Student: The target is a DUF3846 domain-containing protein from Cytophagales, with this sequence: MRLIKIDPNTQTIEYVESTGKLNSLRELIECRMIDVCARQDNGDSLTVDDEALFLEPQPFAFRFGNYGQPVHGIALLTGTDEEGRTAEPTMTLEEAQQCVEWMGNVYTSPSFTVVPLYDRVLMPGIYPN

The starting binder is an antibody Fv: VH: QVQLQESGPGLVKPSQTLSLTCSFSGFSLSDDDIEIGWIRQPSGKGLEWLAHIREYDAKYYNPSLKSRLTISKDTSKNQVSLKITSVTAADTAVYFCARREILQDVLWSWGQGTLVTVSS VL: DIQMTQSTSSLSASVGDRVTITCRASQSFSNEVNWYQQKPGKAVKLLIYWVKRLQSGVPSRFSGSGSGTDYTLTISSLQQEDFATYFCQQYYLRMWTFGQGTKLEIK

Where do they meet?

Tutor: Every structure and binding effect here is inferred by computation, not observed. Numbering runs sequentially along each chain; binder residues carry VH or VL, and unprefixed ones are the target's.

VH Asp32 and VH Glu55 form salt bridges with Arg26, on a helix. VH Arg54 lies against Met33, hydrogen-bonds to the Ile34 backbone and pairs with Asp50. VH Arg100 pairs with Asp35, and VH Leu103 covers Leu22, Leu25 and Ile34. The VL loops reach Arg39, Asp50 and Gln69, among others.

Student: Taking that as the incumbent, what does VL S28Q do to affinity?

Tutor: It leaves predicted affinity about the same, so the incumbent stays. In CDR-L1, VL Ser28 has no lasting contact, whereas the glutamine's backbone hydrogen-bonds to Gln69. However, VL Asn31 loses its bond to the Arg39 backbone, which may cancel the gain.

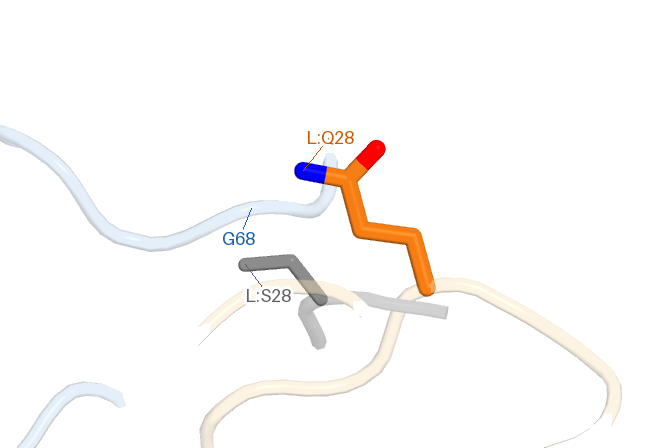
VL S28Q near Gly68, with the old side chain gray, the new one orange and the target blue. Each close-up shows one of several predicted models, with close polar atoms joined by dashes; some don't hold up in repeat predictions, and the text doesn't count them.

Student: Compare a design carrying VH E55L, VH D105K and VL S28G with the incumbent: which binds more tightly?

Tutor: Neither; they look equivalent in the predictions, so these mutations are dropped. In CDR-H2, VH Leu55 gives up glutamate's salt bridge to Arg26 and only grazes Leu22 and Met33. In CDR-H3, VH Lys105 adds a backbone-to-backbone bond with Gly84, while VL Gly28 stays unengaged. The binder shifts, gaining contacts with Leu22 and Gly68 but separating VH Asp32 from Arg26. Gains and losses plausibly balance.

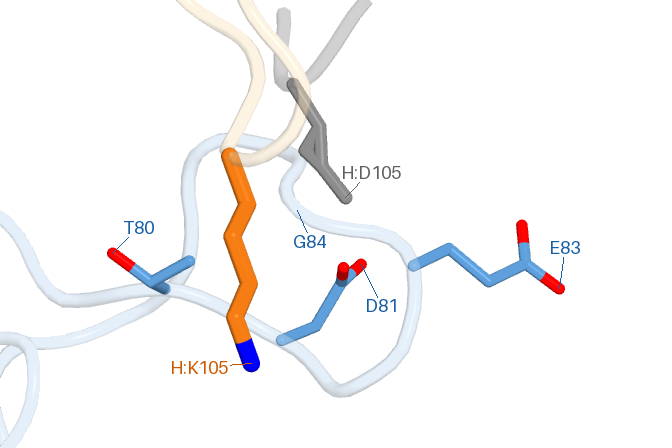
VH D105K with Thr80, Asp81, Glu83 and Gly84.

Student: Is a design with VH R54H, VL N31Y and VL Y92N worth synthesizing for tighter binding?

Tutor: No, it is predicted to bind far worse. It replaces the arginine that holds Met33, Ile34 and Asp50, the asparagine bonded to Arg39, and a tyrosine that brushes Gln69. No reliable bound arrangement emerges, so the new contacts are unknown. Histidine is shorter than arginine and mostly neutral, which makes it a suspect, but the three effects cannot be separated.

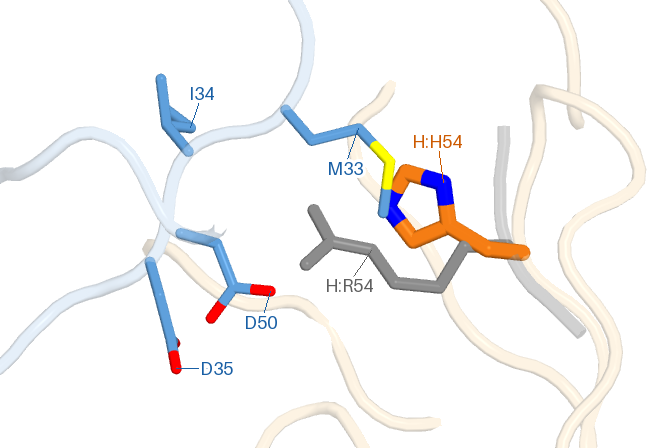
VH R54H with Met33, Ile34, Asp35 and Asp50.

Student: How would you characterise the impact of VH Y56W, VH A58Y and VH L103Y on the bound state?

Tutor: The modelled bound state is destabilised. VH Trp56 keeps tyrosine's contacts with Arg26 and Arg32 and adds Met33, while VH Tyr58 keeps Met33 and adds a hydrogen bond to Arg32. But the binder moves, and VH Tyr103 leaves leucine's hydrophobic patch, merely skimming Val36, Gly84 and Arg85. Three larger side chains together may be more than this surface accommodates.

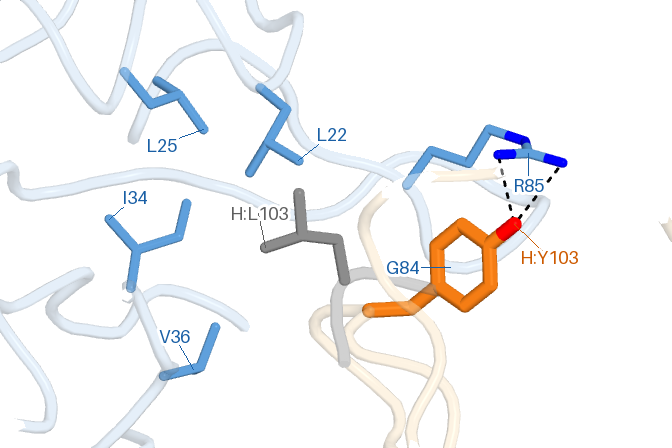
VH L103Y with Leu22, Leu25, Ile34, Val36, Gly84 and Arg85.

Student: What do VL E32D and VL M95R together do to affinity?

Tutor: They raise predicted affinity, and this design becomes the incumbent. VL Glu32 only brushes Val36 and Cys37, and the shorter aspartate has no stable contact. Neither methionine nor arginine at VL position 95, in CDR-L3, engages the target. VL Tyr91 now rests against Asp35, so the benefit may be indirect; the mutated residues' own contacts don't explain it.

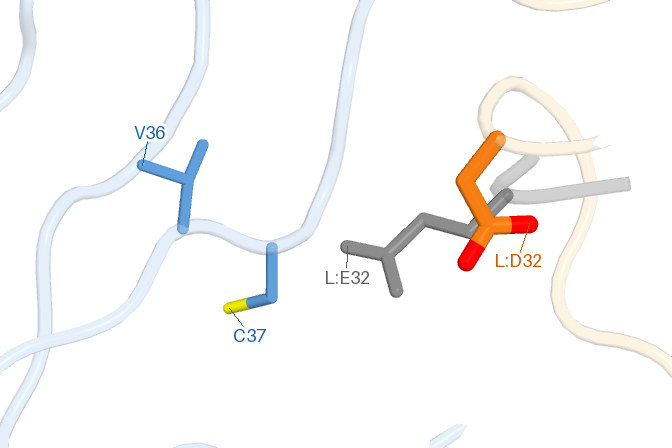
VL E32D with Val36 and Cys37.

Student: Put VL S28Q on this incumbent. Which of the two binds more tightly?

Tutor: The VL S28Q design is predicted to, and it takes over. Serine's glancing contact with Gln69 becomes a hydrogen bond from the glutamine's backbone. VL Tyr92 also bonds to the Pro110 backbone, though VH Gln104 comes away from Gly84. The same mutation is neutral in the starting binder, so its value apparently depends on the surrounding residues.

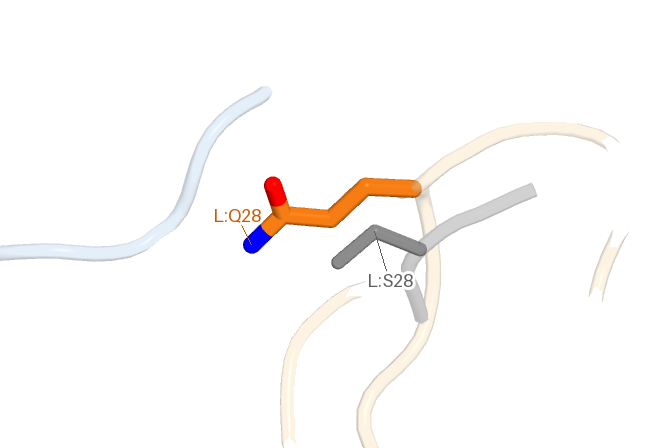
Close-up of VL S28Q.

Student: Would VH A58D be worth synthesizing?

Tutor: No, it is expected to bind worse. VH Ala58 sits against Met33, while aspartate finds no steady partner. The binder shifts, VH Asp32 loses its salt bridge to Arg26, and VH Glu55 no longer lies against Arg26 or Met33. A charged group probably suits that nonpolar methionine less well than a methyl does.

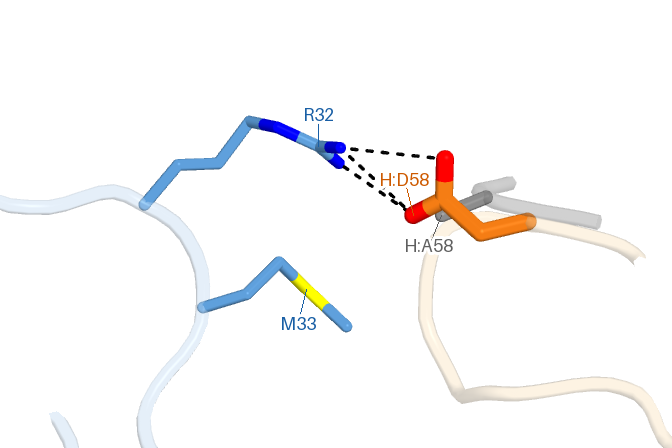
VH A58D with Arg32 and Met33.

Student: How does VH L107I affect the bound state?

Tutor: It stabilises the computed complex, giving a new incumbent. Neither side chain at this CDR-H3 position holds the target. Elsewhere, VL Gln28 settles against Tyr67, and VL Ser30 meets Cys37 and bonds backbone to backbone with Ala38, while the bond from VL Tyr92 to Pro110 goes. Isoleucine branches closer to the backbone and might adjust how the loops sit, but that is conjecture.

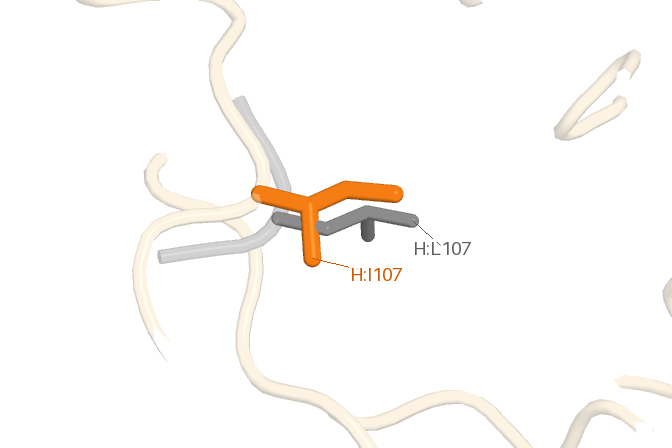
Close-up of VH L107I.

Student: What happens to affinity with VL Q28M and VL D32E?

Tutor: Predicted affinity falls, so the incumbent stands. VL Met28 retains the Tyr67 contact and the backbone bond to Gln69, but lacks the hydrogen bond that glutamine now makes to the Gly68 backbone. VL Asp32 by now forms a salt bridge with Arg39, and glutamate does too. VL Ser30 loses Cys37 and VL Asn31 loses Tyr67, suggesting a looser CDR-L1, though either mutation could be responsible.

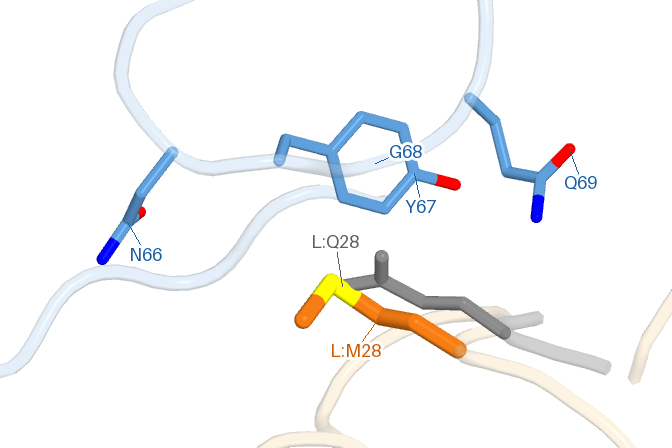
VL Q28M with Asn66, Tyr67, Gly68 and Gln69.

Student: Between VH R54I and the incumbent, which binds more tightly?

Tutor: The incumbent, by a large predicted margin. Isoleucine keeps none of arginine's contacts with Met33, Ile34 and Asp50. The losses spread: VH Glu55 stops leaning on Arg26, VH Ala58 leaves Met33, and the salt bridge from VH Arg100 to Asp35 breaks. Arginine's reach and hydrogen-bond donors appear to anchor this region.

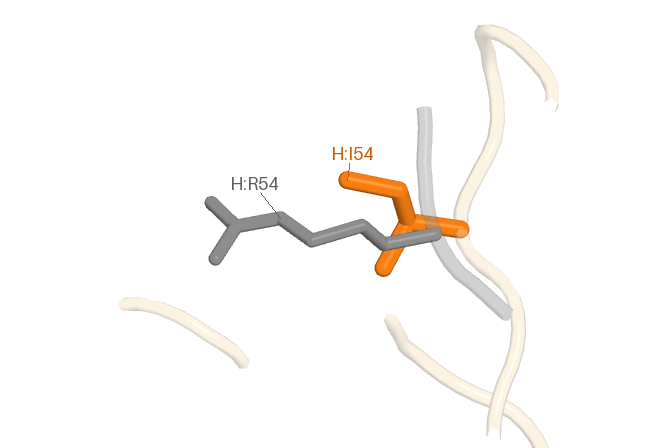
VH R54I, with the old binder laid onto the new pose.

Student: Is a design with VH D33V, VH Y56I and VL Q27Y worth making?

Tutor: Likely yes: it is predicted to bind better and becomes the incumbent. In CDR-H1, VH Val33 nestles against Leu22, which aspartate only grazes, a sensible nonpolar match. VH Ile56 keeps Arg32 and Met33 but releases Arg26, and VL Tyr27 loses glutamine's contact with Phe112.

The binder resettles. VH Asp31 bonds backbone to backbone with Leu22, VH Asp32 pairs with Lys21, and VH Glu55 moves its packing from Arg26 to Leu22. The salt bridges from VH Arg54 to Asp50 and VH Arg100 to Asp35 disappear. The fit around Leu22 may outweigh those losses, but no single mutation can take the credit.

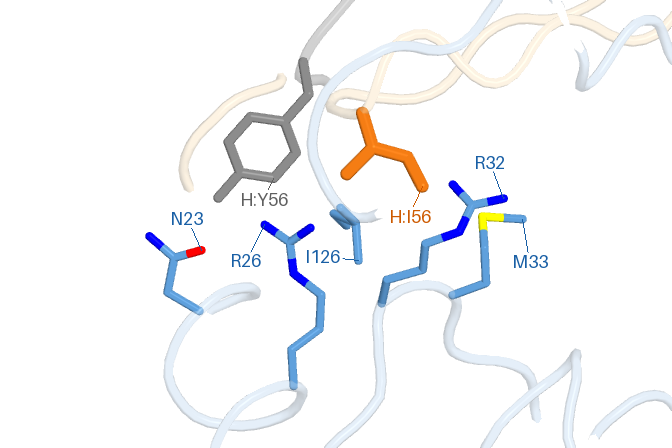
VH Y56I with Asn23, Arg26, Arg32, Met33 and Ile126.

Student: What is the impact of VH R54W on the bound state?

Tutor: The modelled complex is less stable, so arginine stays. Tryptophan lies against Leu22, Met33 and Ile34, but arginine's hydrogen bond to the Ile34 backbone is gone, and VH Ile102 loses contact with Ile34. Since arginine is preferred even without its Asp50 salt bridge, that backbone bond probably matters more than added nonpolar surface.

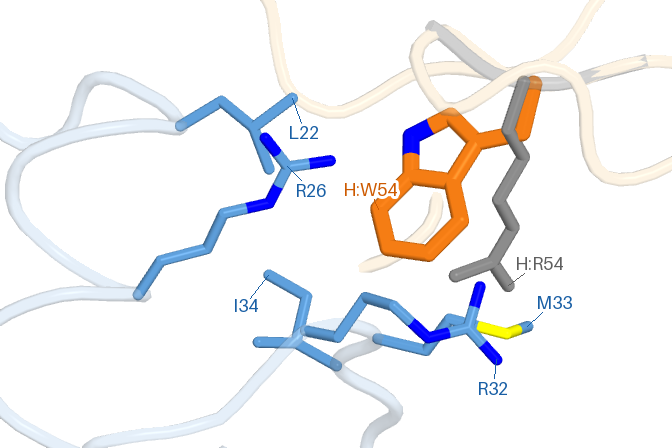
VH R54W with Leu22, Arg26, Arg32, Met33 and Ile34.

Student: What does VH Q104H do to affinity?

Tutor: It reduces predicted affinity and is not kept. In CDR-H3, both residues use their backbone to bond to Arg39, and both rest against Thr80 and Gly84. Only glutamine hydrogen-bonds to Thr80 and Thr86; its flexible amide presumably reaches them better than a rigid ring. A new bond from VL Arg53 to the Asp41 backbone seems not to compensate.

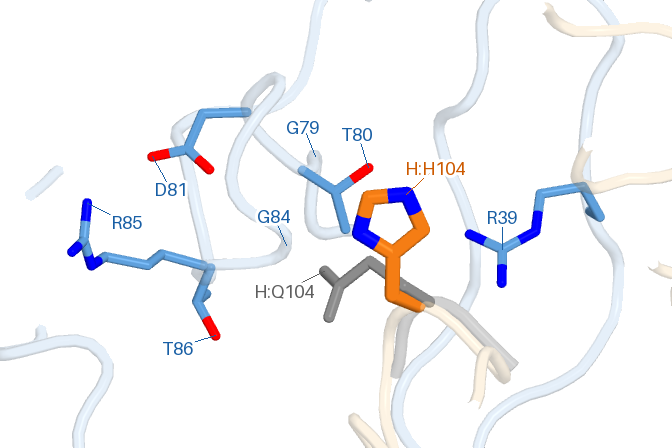
VH Q104H with Arg39, Thr80, Gly84, Thr86 and their neighbours.

Student: Compare VH D32I plus VH A58L with the incumbent: which is tighter?

Tutor: The incumbent; the new design is predicted to be far weaker. VH Ile32 cannot form aspartate's salt bridge with Lys21 and hardly reaches Leu22. VH Leu58 adds Arg32 to alanine's Met33 contact, but the binder is displaced. The lost charge pair, the extra bulk or both could be responsible.

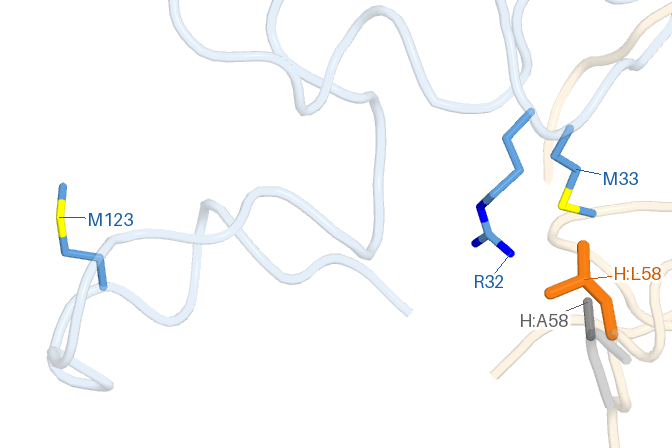
VH A58L with Arg32, Met33 and Met123.

Student: Which design is best overall?

Tutor: The incumbent, carrying VH D33V, Y56I and L107I with VL Q27Y, S28Q, E32D and M95R. It is predicted to bind far better than the start, with a confidently modelled interface. Its sequence is: VH: QVQLQESGPGLVKPSQTLSLTCSFSGFSLSDDVIEIGWIRQPSGKGLEWLAHIREIDAKYYNPSLKSRLTISKDTSKNQVSLKITSVTAADTAVYFCARREILQDVIWSWGQGTLVTVSS VL: DIQMTQSTSSLSASVGDRVTITCRASYQFSNDVNWYQQKPGKAVKLLIYWVKRLQSGVPSRFSGSGSGTDYTLTISSLQQEDFATYFCQQYYLRRWTFGQGTKLEIK

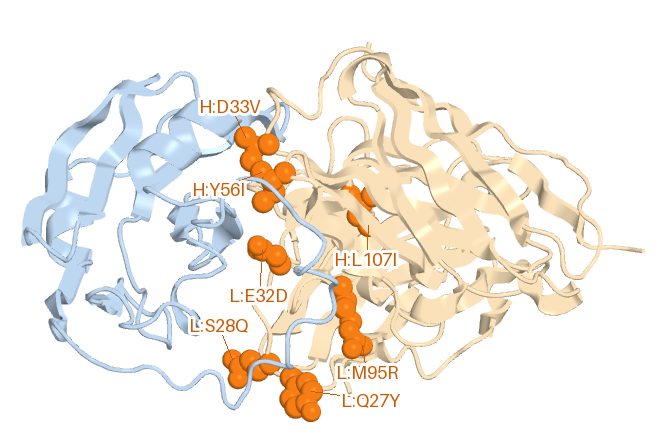
The whole final complex, with the target pale blue, the binder pale orange and side chains that differ from the start as orange spheres.

Student: So what does this target want from a binder?

Tutor: The predictions favor arginine at VH position 54, bonding to the Ile34 backbone, and glutamine at VH position 104, bonding to Thr80 and Thr86. Single mutations support both, along with alanine at VH position 58 against Met33, isoleucine at VH position 107 and, depending on context, glutamine at VL position 28.

Less directly, they favor compact nonpolar residues, VH Val33 and VH Ile56, over Leu22 and Met33, and acids facing the target's basic residues: VH Asp32 at Lys21, VH Glu55 at Arg26 and VL Asp32 at Arg39.

They disfavor replacing VH Arg54 or VH Gln104, and putting negative charge, or possibly bulk, at VH position 58. Above all, they warn against trading a well-placed hydrogen bond for more nonpolar contact.